Student: How does a nanobody grip a site that mixes greasy aromatic and aliphatic side chains with charged groups and backbone atoms in need of hydrogen bonds?

Tutor: It has to cover the nonpolar surface while giving buried polar groups a partner. Here that problem is posed by the helices, strands and loops of a bacterial PAS domain-containing protein. The structures are predictions, and computation alone decides whether a substitution helps, harms or leaves binding unchanged.

Student: I have both sequences, numbered sequentially along each chain rather than by an antibody scheme.

Target: MSGETYVNNKETLLATILDNWHKPIVFVDANHIIQYMNVPAQRHYAKWGTVVGKSIFDCHNDNSRKIIQDAYRQLKDGAEEVLFTTNEKHRVYMRGVRDSKGTLLGYIERYEPPVGK

Starting nanobody: DVQLVESGGGLVQAGGSLGLSCAASGTISRGNNMGWYRQAPGKQREMVATSTGTGGTYYADSAKGRFTISRDNAKNTVYLQMNSLKPEDTAVYYCNYVEFTVVLDTGDYWGQGTQVTVSS

Co-folded model of the target and the binder:
């Protein structure tokens, strides 16, 4: 029963795959609304409470909003992704999500280790 | 967990120059963004300039061409060089330190402010 529902429901399967990914994944739509967080992302952001459904502009100060708007403009101009911030543990990218026609649907936050590590 | 110490404020004649500095101490992330806001009497606090941990700089329109932000990552210090000062630049200048992700500001810290007064 549950195994067939699991396999035969592509939406559920894809969400489960993302939830089992080892890194946080967050999707923000073209209206800058946080739409999805996989399980690692939910754990990463747990201490700030529920953020899904909020505008990222309500979650940042004016300096941060300027940086976000500039990164998003670069995506609209054709960049695949933008290095957003870095620290001793991660490089954090804003990566565009596009349909088959190239329309920018929104973006994800993705993580890489520091350069040379 | 981050403390900010501003210095360099004071009184200056219109057309003059002034340099501000802000040193951060405590639990410092290398990817922080540091910058300057200002608040004039009766006005809302406004962004002036910011320096990102990735080497980016951003300026308010009122600051472009006159103000220069720079930073020394080894000292966790940001500087604001203000040239061609005008009476409308009179304000309390606040240092801001931010750690952030695409989702939210994970840390947002402010200094006590330093007064800049530009006489006509």
């Amino acid at each position: 029963m549950s195994g067939e529902t699991y396999v035969n429901n592509k939406e559920t399967l894809l969400a489960t795959i993302l939830d089992n990914w080892h890194k946080p994944i967050v999707f923000v739509d073209a209206n800058h609304i946080i739409q999805y967080m996989n399980v690692p992302a939910q754990r990463h952001y747990a201490k700030w409470g529920t953020v899904v459904g909020k505008s990222i502009f309500d979650c940042h100060n004016d300096n941060s909003r300027k940086i976000i708007q500039d990164a998003y403009r670069q995506l609209k101009d054709g960049a695949e992704e933008v290095l957003f911030t870095t620290n001793e543990k991660h490089r954090v990218y804003m990566r565009g999500v596009r349909d088959s026609k190239g329309t920018l649907l929104g973006y994800i936050e993705r993580y890489e280790p520091p350069v040379g590590k | 967990d981050v403390q900010l110490v501003e210095s360099g404020g004071g009184l200056v004649q219109a057309g003059g120059s002034l340099g501000l500095s802000c040193a951060a101490s405590g639990t410092i992330s290398r990817g922080n963004n540091m910058g300057w806001y200002r608040q004039a009497p009766g006005k809302q606090r406004e962004m002036v300039a910011t320096s990102t941990g990735t080497g980016g700089t951003y300026y308010a329109d009122s600051a472009k061409g006159r103000f220069t932000i720079s930073r020394d990552n080894a000292k966790n210090t940001v500087y604001l060089q203000m040239n061609s000062l005008k009476p409308e630049d009179t304000a309390v200048y606040y240092c801001n330190y931010v750690e952030f992700t695409v989702v939210l500001d994970t840390g947002d810290y402010w200094g006590q402010g330093t007064q800049v007064t530009v006489s006509s």

With that nanobody as the current lead, what does S29L/G31V/Y58I do?

Tutor: It scores far below the lead. In the binder's CDR1, S29 only grazes target N87 and E88, while G31 hydrogen-bonds through its backbone to target T85 and T86. In CDR2, Y58 lies against target K66, I67 and D70 and hydrogen-bonds to D70. The variant has no reliable pose, and the three substitutions cannot be judged separately.

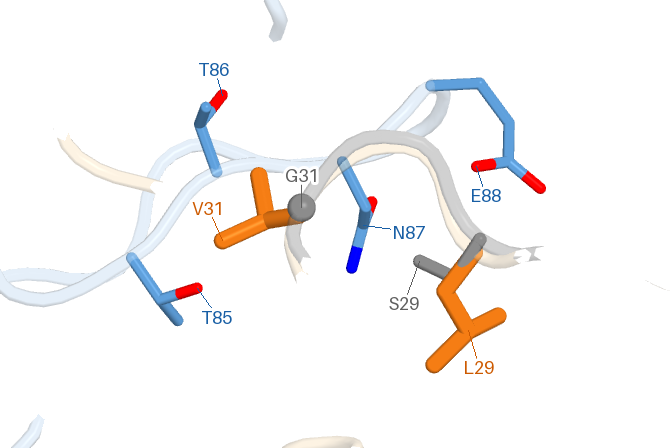
S29L/G31V laid onto the earlier pose near target T85, T86, N87 and E88, with old side chains gray, new ones orange and target residues blue. Throughout, dashed lines are the polar contacts of just the one model drawn; the text follows the consensus of the predictions, so the two can differ.

Student: What about V103K in CDR3?

Tutor: That variant falls far below the lead. The valine rests on target V26 and Y45, with a backbone hydrogen bond to target E109. No dependable pose emerges for lysine, whose long, charged side chain probably suits this nonpolar patch poorly, even with a glutamate nearby.

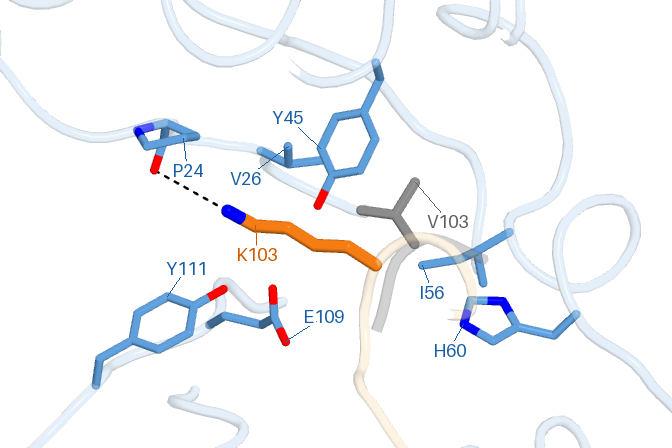
V103K with target V26, Y45, E109 and Y111.

Student: And Y58D alone?

Tutor: It scores far below, with no trustworthy pose. Aspartate gives up the ring that covers target K66 and I67, and would put a negative charge near target D70. Either could be costly.

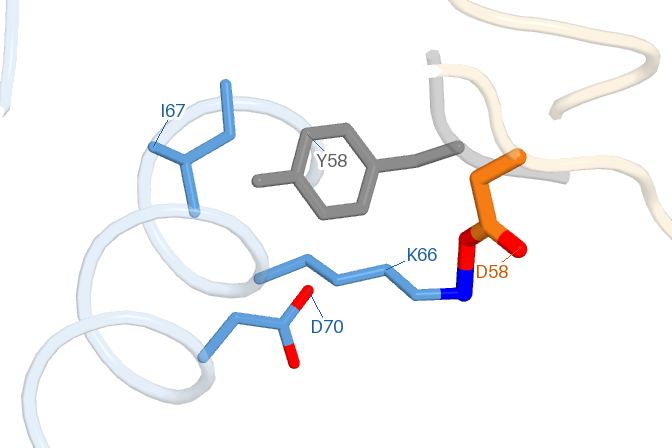
Y58D beside target K66, I67 and D70.

Student: How does D105H fare?

Tutor: The score is far below the lead's. This CDR3 aspartate pairs backbone to backbone with target C59, leans on H60, and hydrogen-bonds to S64 and the backbone of N61. The variant cannot be placed with confidence. A bulkier imidazole presumably cannot reproduce the compact carboxylate's bonds.

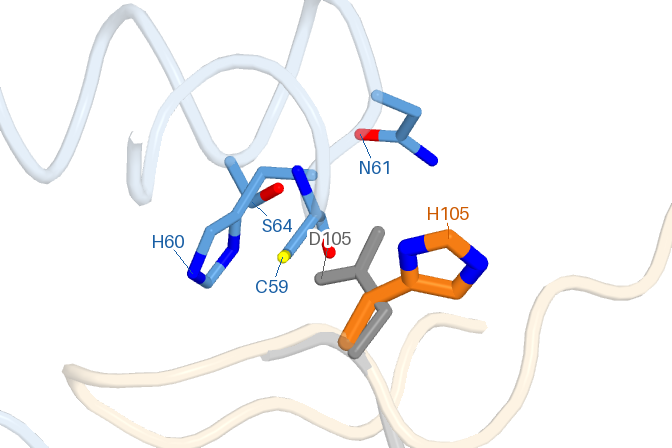
D105H among target C59, H60, N61 and S64.

Student: Suppose CDR3 takes F100G/L104V/D105N.

Tutor: That scores below the lead. Binder F100 packs against target H60, S64, I67, F84 and T85, whereas glycine merely brushes N87. Binder L104 nestles against target Y45, W48 and C59 and bonds to H60 through its backbone, but valine meets only H44. Binder N105 retains just the packing on target H60. The loop appears to shift, and new framework contacts with target N61, D62 and N63 do not compensate.

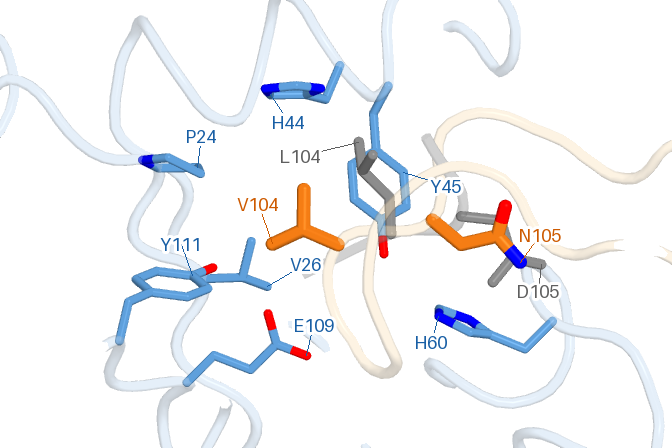
L104V/D105N near target H44, Y45 and H60, with the old binder laid onto the new pose.

Student: What happens with G56R/F100P/L104P?

Tutor: It lands far below the lead and yields no credible pose. Binder G56, in CDR2, has no steady contact to lose. The prolines replace two well-packed side chains, remove backbone NH groups and constrain CDR3. That could explain the result, though the arginine may contribute.

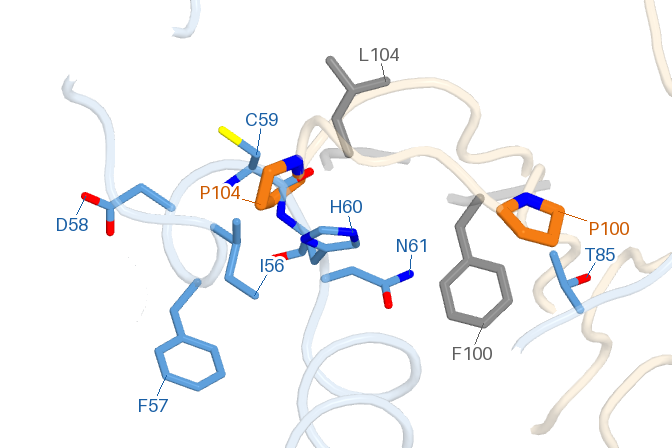
F100P/L104P laid onto the earlier pose near target C59, H60, N61 and T85.

Student: What does G31T do by itself?

Tutor: It scores below the lead. Threonine packs against target T86 and hydrogen-bonds to its backbone, but glycine's backbone bonds to T85 and T86 are gone. A side chain here may hinder the main chain's close approach.

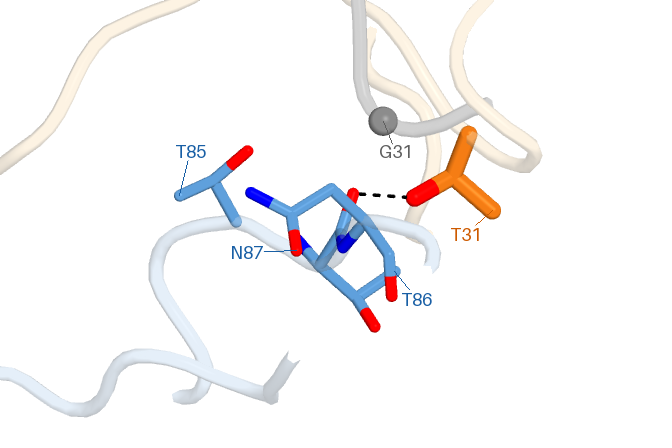
G31T beside target T85, T86 and N87.

Student: And T54P/Y58A/N96G?

Tutor: Far below the lead is where that one scores. Binder T54, in CDR2, touches target L83 and T85, and binder N96, in CDR3, hydrogen-bonds to target N61. The variant stiffens the first position, strips the second and removes the Y58 ring. With no reliable pose, the loss cannot be apportioned.

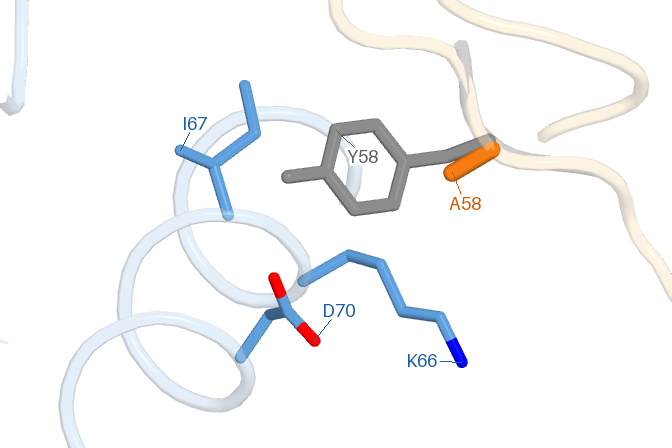
Y58A laid onto the earlier pose beside target K66, I67 and D70.

Student: How about N33L/T50E/D105G?

Tutor: It too scores far below, and its placement is uncertain. Binder N33 in CDR1 contacts target I67, and binder T50 in CDR2 contacts target N63. Glycine removes the carboxylate at binder 105, a plausible cost, but the leucine and the added charge at 50 could matter too.

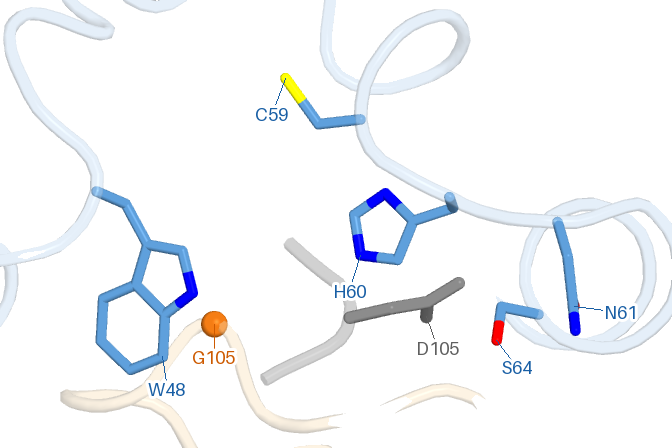
D105G laid onto the earlier pose near target C59, H60, N61 and S64.

Student: What is the result of V102R?

Tutor: A score far below the lead's. This CDR3 valine tucks against target F84, M94, Y107 and E109, while its backbone bonds to H60 and E109. Arginine could in principle pair with the glutamate, but no convincing pose appears. It is probably too long and polar for this largely hydrophobic pocket.

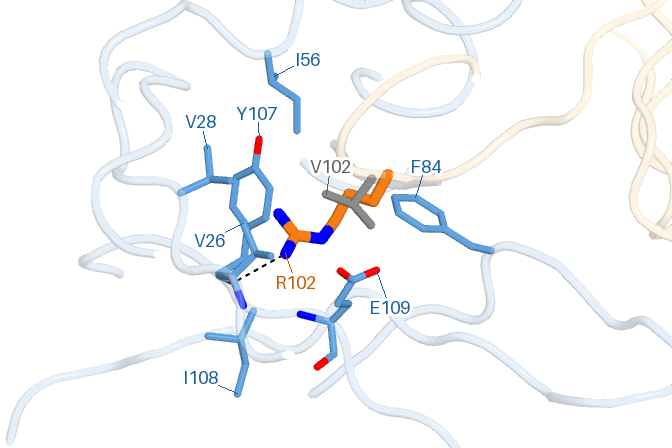
V102R among target V26, V28, F84, Y107 and E109.

Student: What about S29Y/G35H/D105V?

Tutor: The variant scores below the lead. Binder Y29 now packs against target T86, N87 and E88, and binder H35 hydrogen-bonds to target N63, which glycine hardly reached. Binder V105 keeps the contacts with target C59 and H60 but loses the bonds to N61 and S64. Binder G31 also loses its backbone bonds. The new contacts seem not to repay those losses.

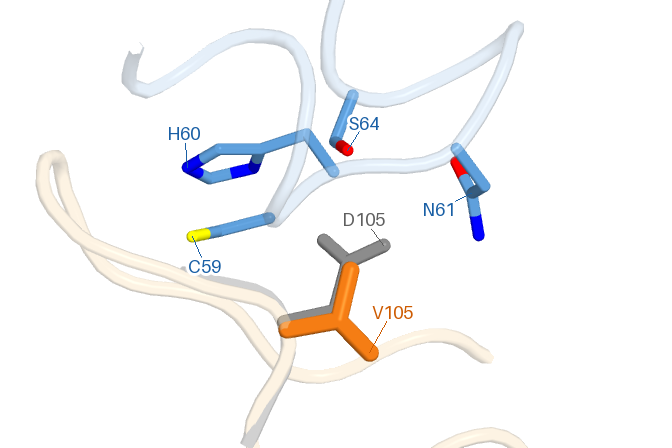
D105V with target C59, H60, N61 and S64.

Student: How does Y58L compare?

Tutor: It scores far below the lead, without a dependable pose. Leucine is hydrophobic but lacks tyrosine's flat face and the hydroxyl that can reach target D70, so greasiness alone appears insufficient.

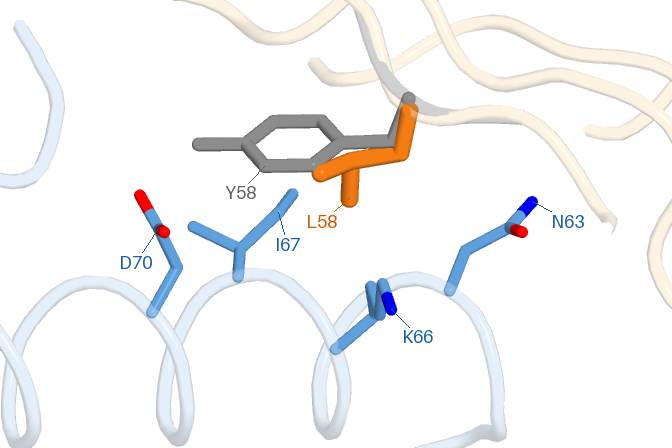
Y58L laid onto the earlier pose near target N63, K66, I67 and D70.

Student: And G31N?

Tutor: That comes in below the lead. Asparagine hydrogen-bonds to target T85 and packs against T85 and T86, yet the original backbone bonds disappear. As with threonine, side-chain contacts seem a poor exchange for glycine's fit.

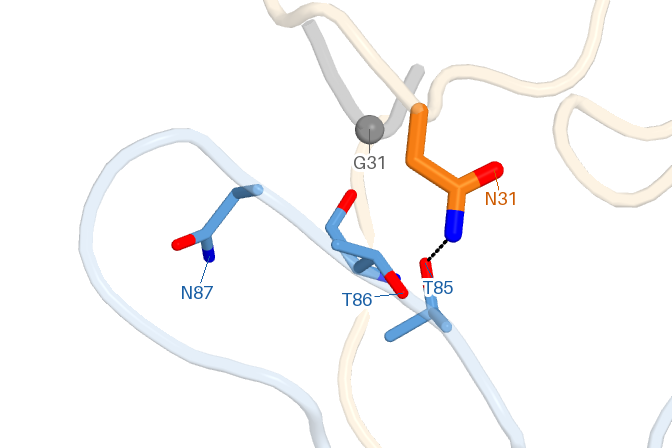
G31N beside target T85, T86 and N87.

Student: What does Y58H give?

Tutor: It scores far below the lead, again with no trustworthy pose. Histidine has a ring and can hydrogen-bond, but it is shorter and more polar. Together with aspartate and leucine, this suggests that spanning target K66, I67 and D70 takes tyrosine's size and shape.

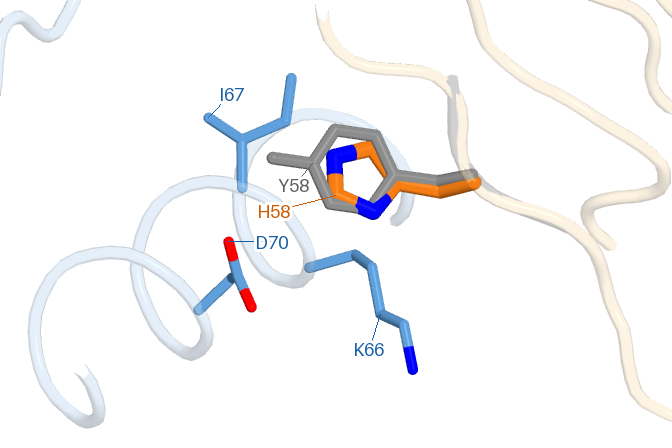
Y58H laid onto the earlier pose beside target K66, I67 and D70.

Student: How does G53S/V102A/D105E do?

Tutor: Its score sits far below the lead's, and the pose is unresolved. Binder G53, in CDR2, makes no lasting contact. Alanine may underfill the pocket by target F84, and glutamate may overshoot target N61 and S64 despite keeping the charge. This variant isolates neither effect.

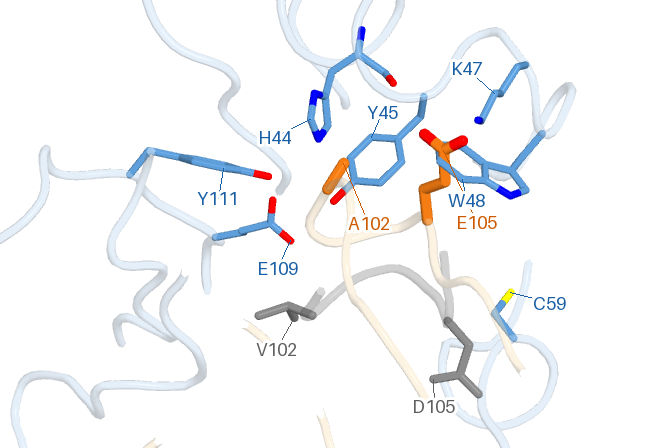
V102A/D105E laid onto the earlier pose near target Y45, W48, C59 and E109.

Student: What about T54L/V98T/V102L?

Tutor: It scores far above the lead and takes its place. Binder L54 extends threonine's contacts with target L83 and T85 to F84 and T86. In CDR3, T98 hydrogen-bonds to target N61, which valine only skimmed. Binder L102 keeps its backbone bonds and touches target V28 instead of M94. Elsewhere, binder N96 gains a bond to target N63 and binder F100 reaches target I68, while binder G31 loses its backbone bonds. Better packing and added polar pairing may both help, but no single substitution can claim the gain.

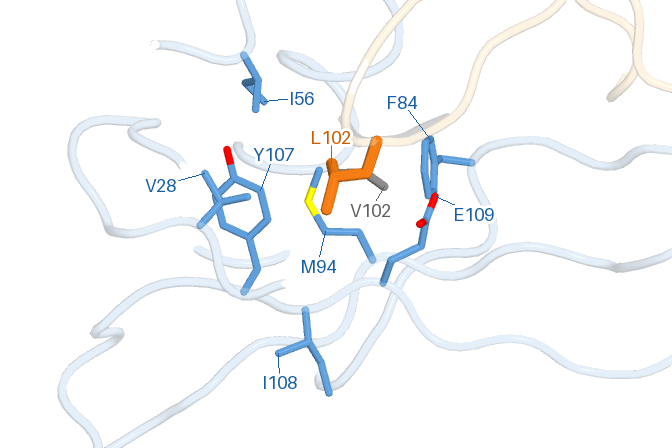
V102L among target V28, F84, M94, Y107 and E109.

Student: On that background, what does D108N do?

Tutor: The variant scores above the current lead, so it is carried forward. Both aspartate and asparagine at this CDR3 position scarcely touch target N61. Binder G31 regains its backbone bond to target T86, and binder L102 loses target V28. Removing the charge may act indirectly, but the local contacts do not explain the gain.

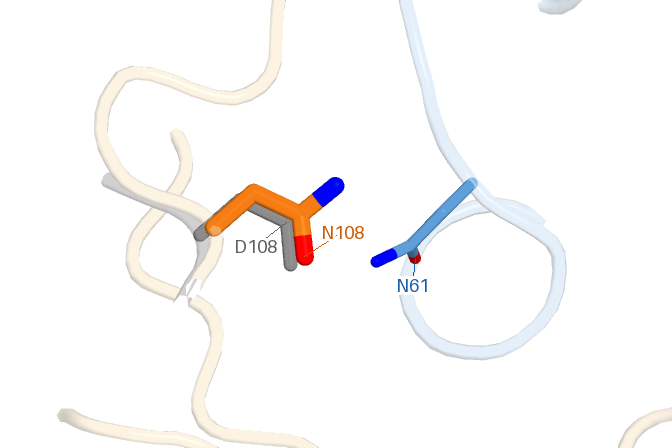
D108N near target N61.

Student: And L102V, restoring the valine?

Tutor: That scores above the lead and replaces it. Both residues keep the backbone bonds and the packing against target F84, Y107 and E109, but valine touches M94 where leucine, in the preceding lead, touches I68. Binder R30 loses a backbone bond to target E88. Valine seems the better fit, which suggests the earlier gain came from T54L, V98T or both.

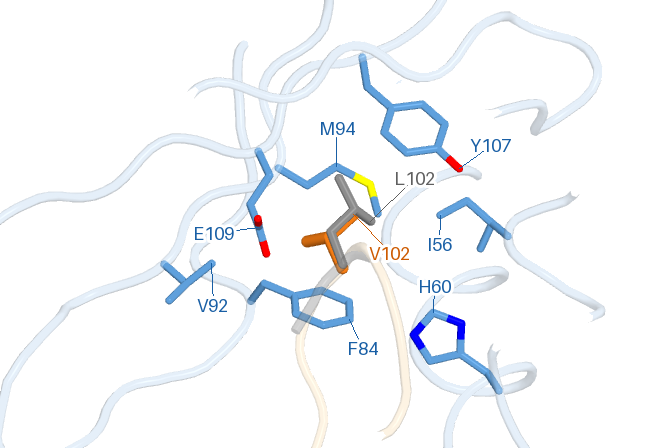
L102V among target F84, V92, M94, Y107 and E109.

Student: What happens with L104E?

Tutor: It scores far below the current lead. Glutamate still lies against target Y45 and W48, keeps the backbone bond to H60, and adds hydrogen bonds to target W48 and T50. However, it loses target C59, while binder N33 loses bonds to target N63 and S64 and binder V102 loses target M94. Despite some contacts gained elsewhere, sheltering a charge among aromatic rings probably costs more than the new bonds return.

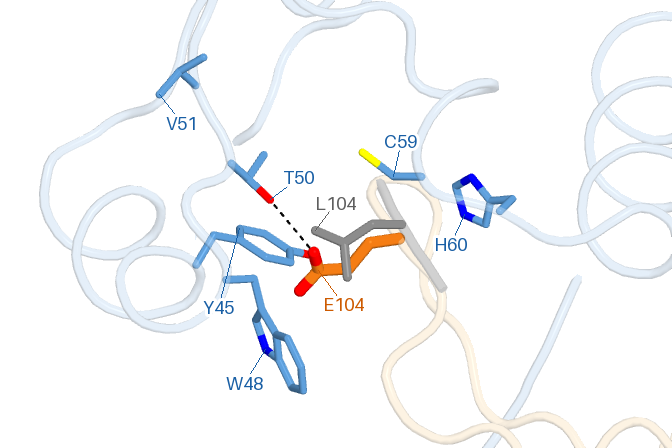
L104E with target Y45, W48, T50, C59 and H60.

Student: Which design is best overall?

Tutor: The one carrying T54L/V98T/D108N. It scores far above the start, with a confidently predicted interface.

Final nanobody: DVQLVESGGGLVQAGGSLGLSCAASGTISRGNNMGWYRQAPGKQREMVATSTGLGGTYYADSAKGRFTISRDNAKNTVYLQMNSLKPEDTAVYYCNYTEFTVVLDTGNYWGQGTQVTVSS

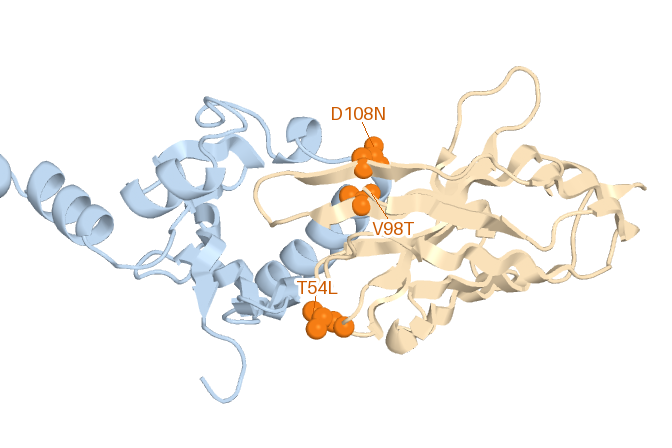
The final complex, with the target pale blue, the binder pale orange and side chains that differ from the start as orange spheres.

Student: So what does this target want from a binder?

Tutor: The predictions favor a CDR3 that combines nonpolar side chains with backbone bonds to target C59, H60 and E109. Binder F100 covers target I67 and F84, V102 fills the pocket by target F84, M94 and Y107, and V103 and L104 cover the patch formed by target V26, Y45 and W48. Binder D105 supplies a short carboxylate for target N61 and S64.

Outside CDR3, they favor tyrosine at binder 58 across target K66, I67 and D70, and glycine at binder 31, with framework Y37 bonding to the backbone of target D62 and N63. Leucine at binder 54 and threonine at 98 are favored as a pair, and asparagine at 108 for unclear reasons. They argue against charges at binder 102 to 104, smaller side chains at 58 and replacing D105, even when a substitution offers new contacts.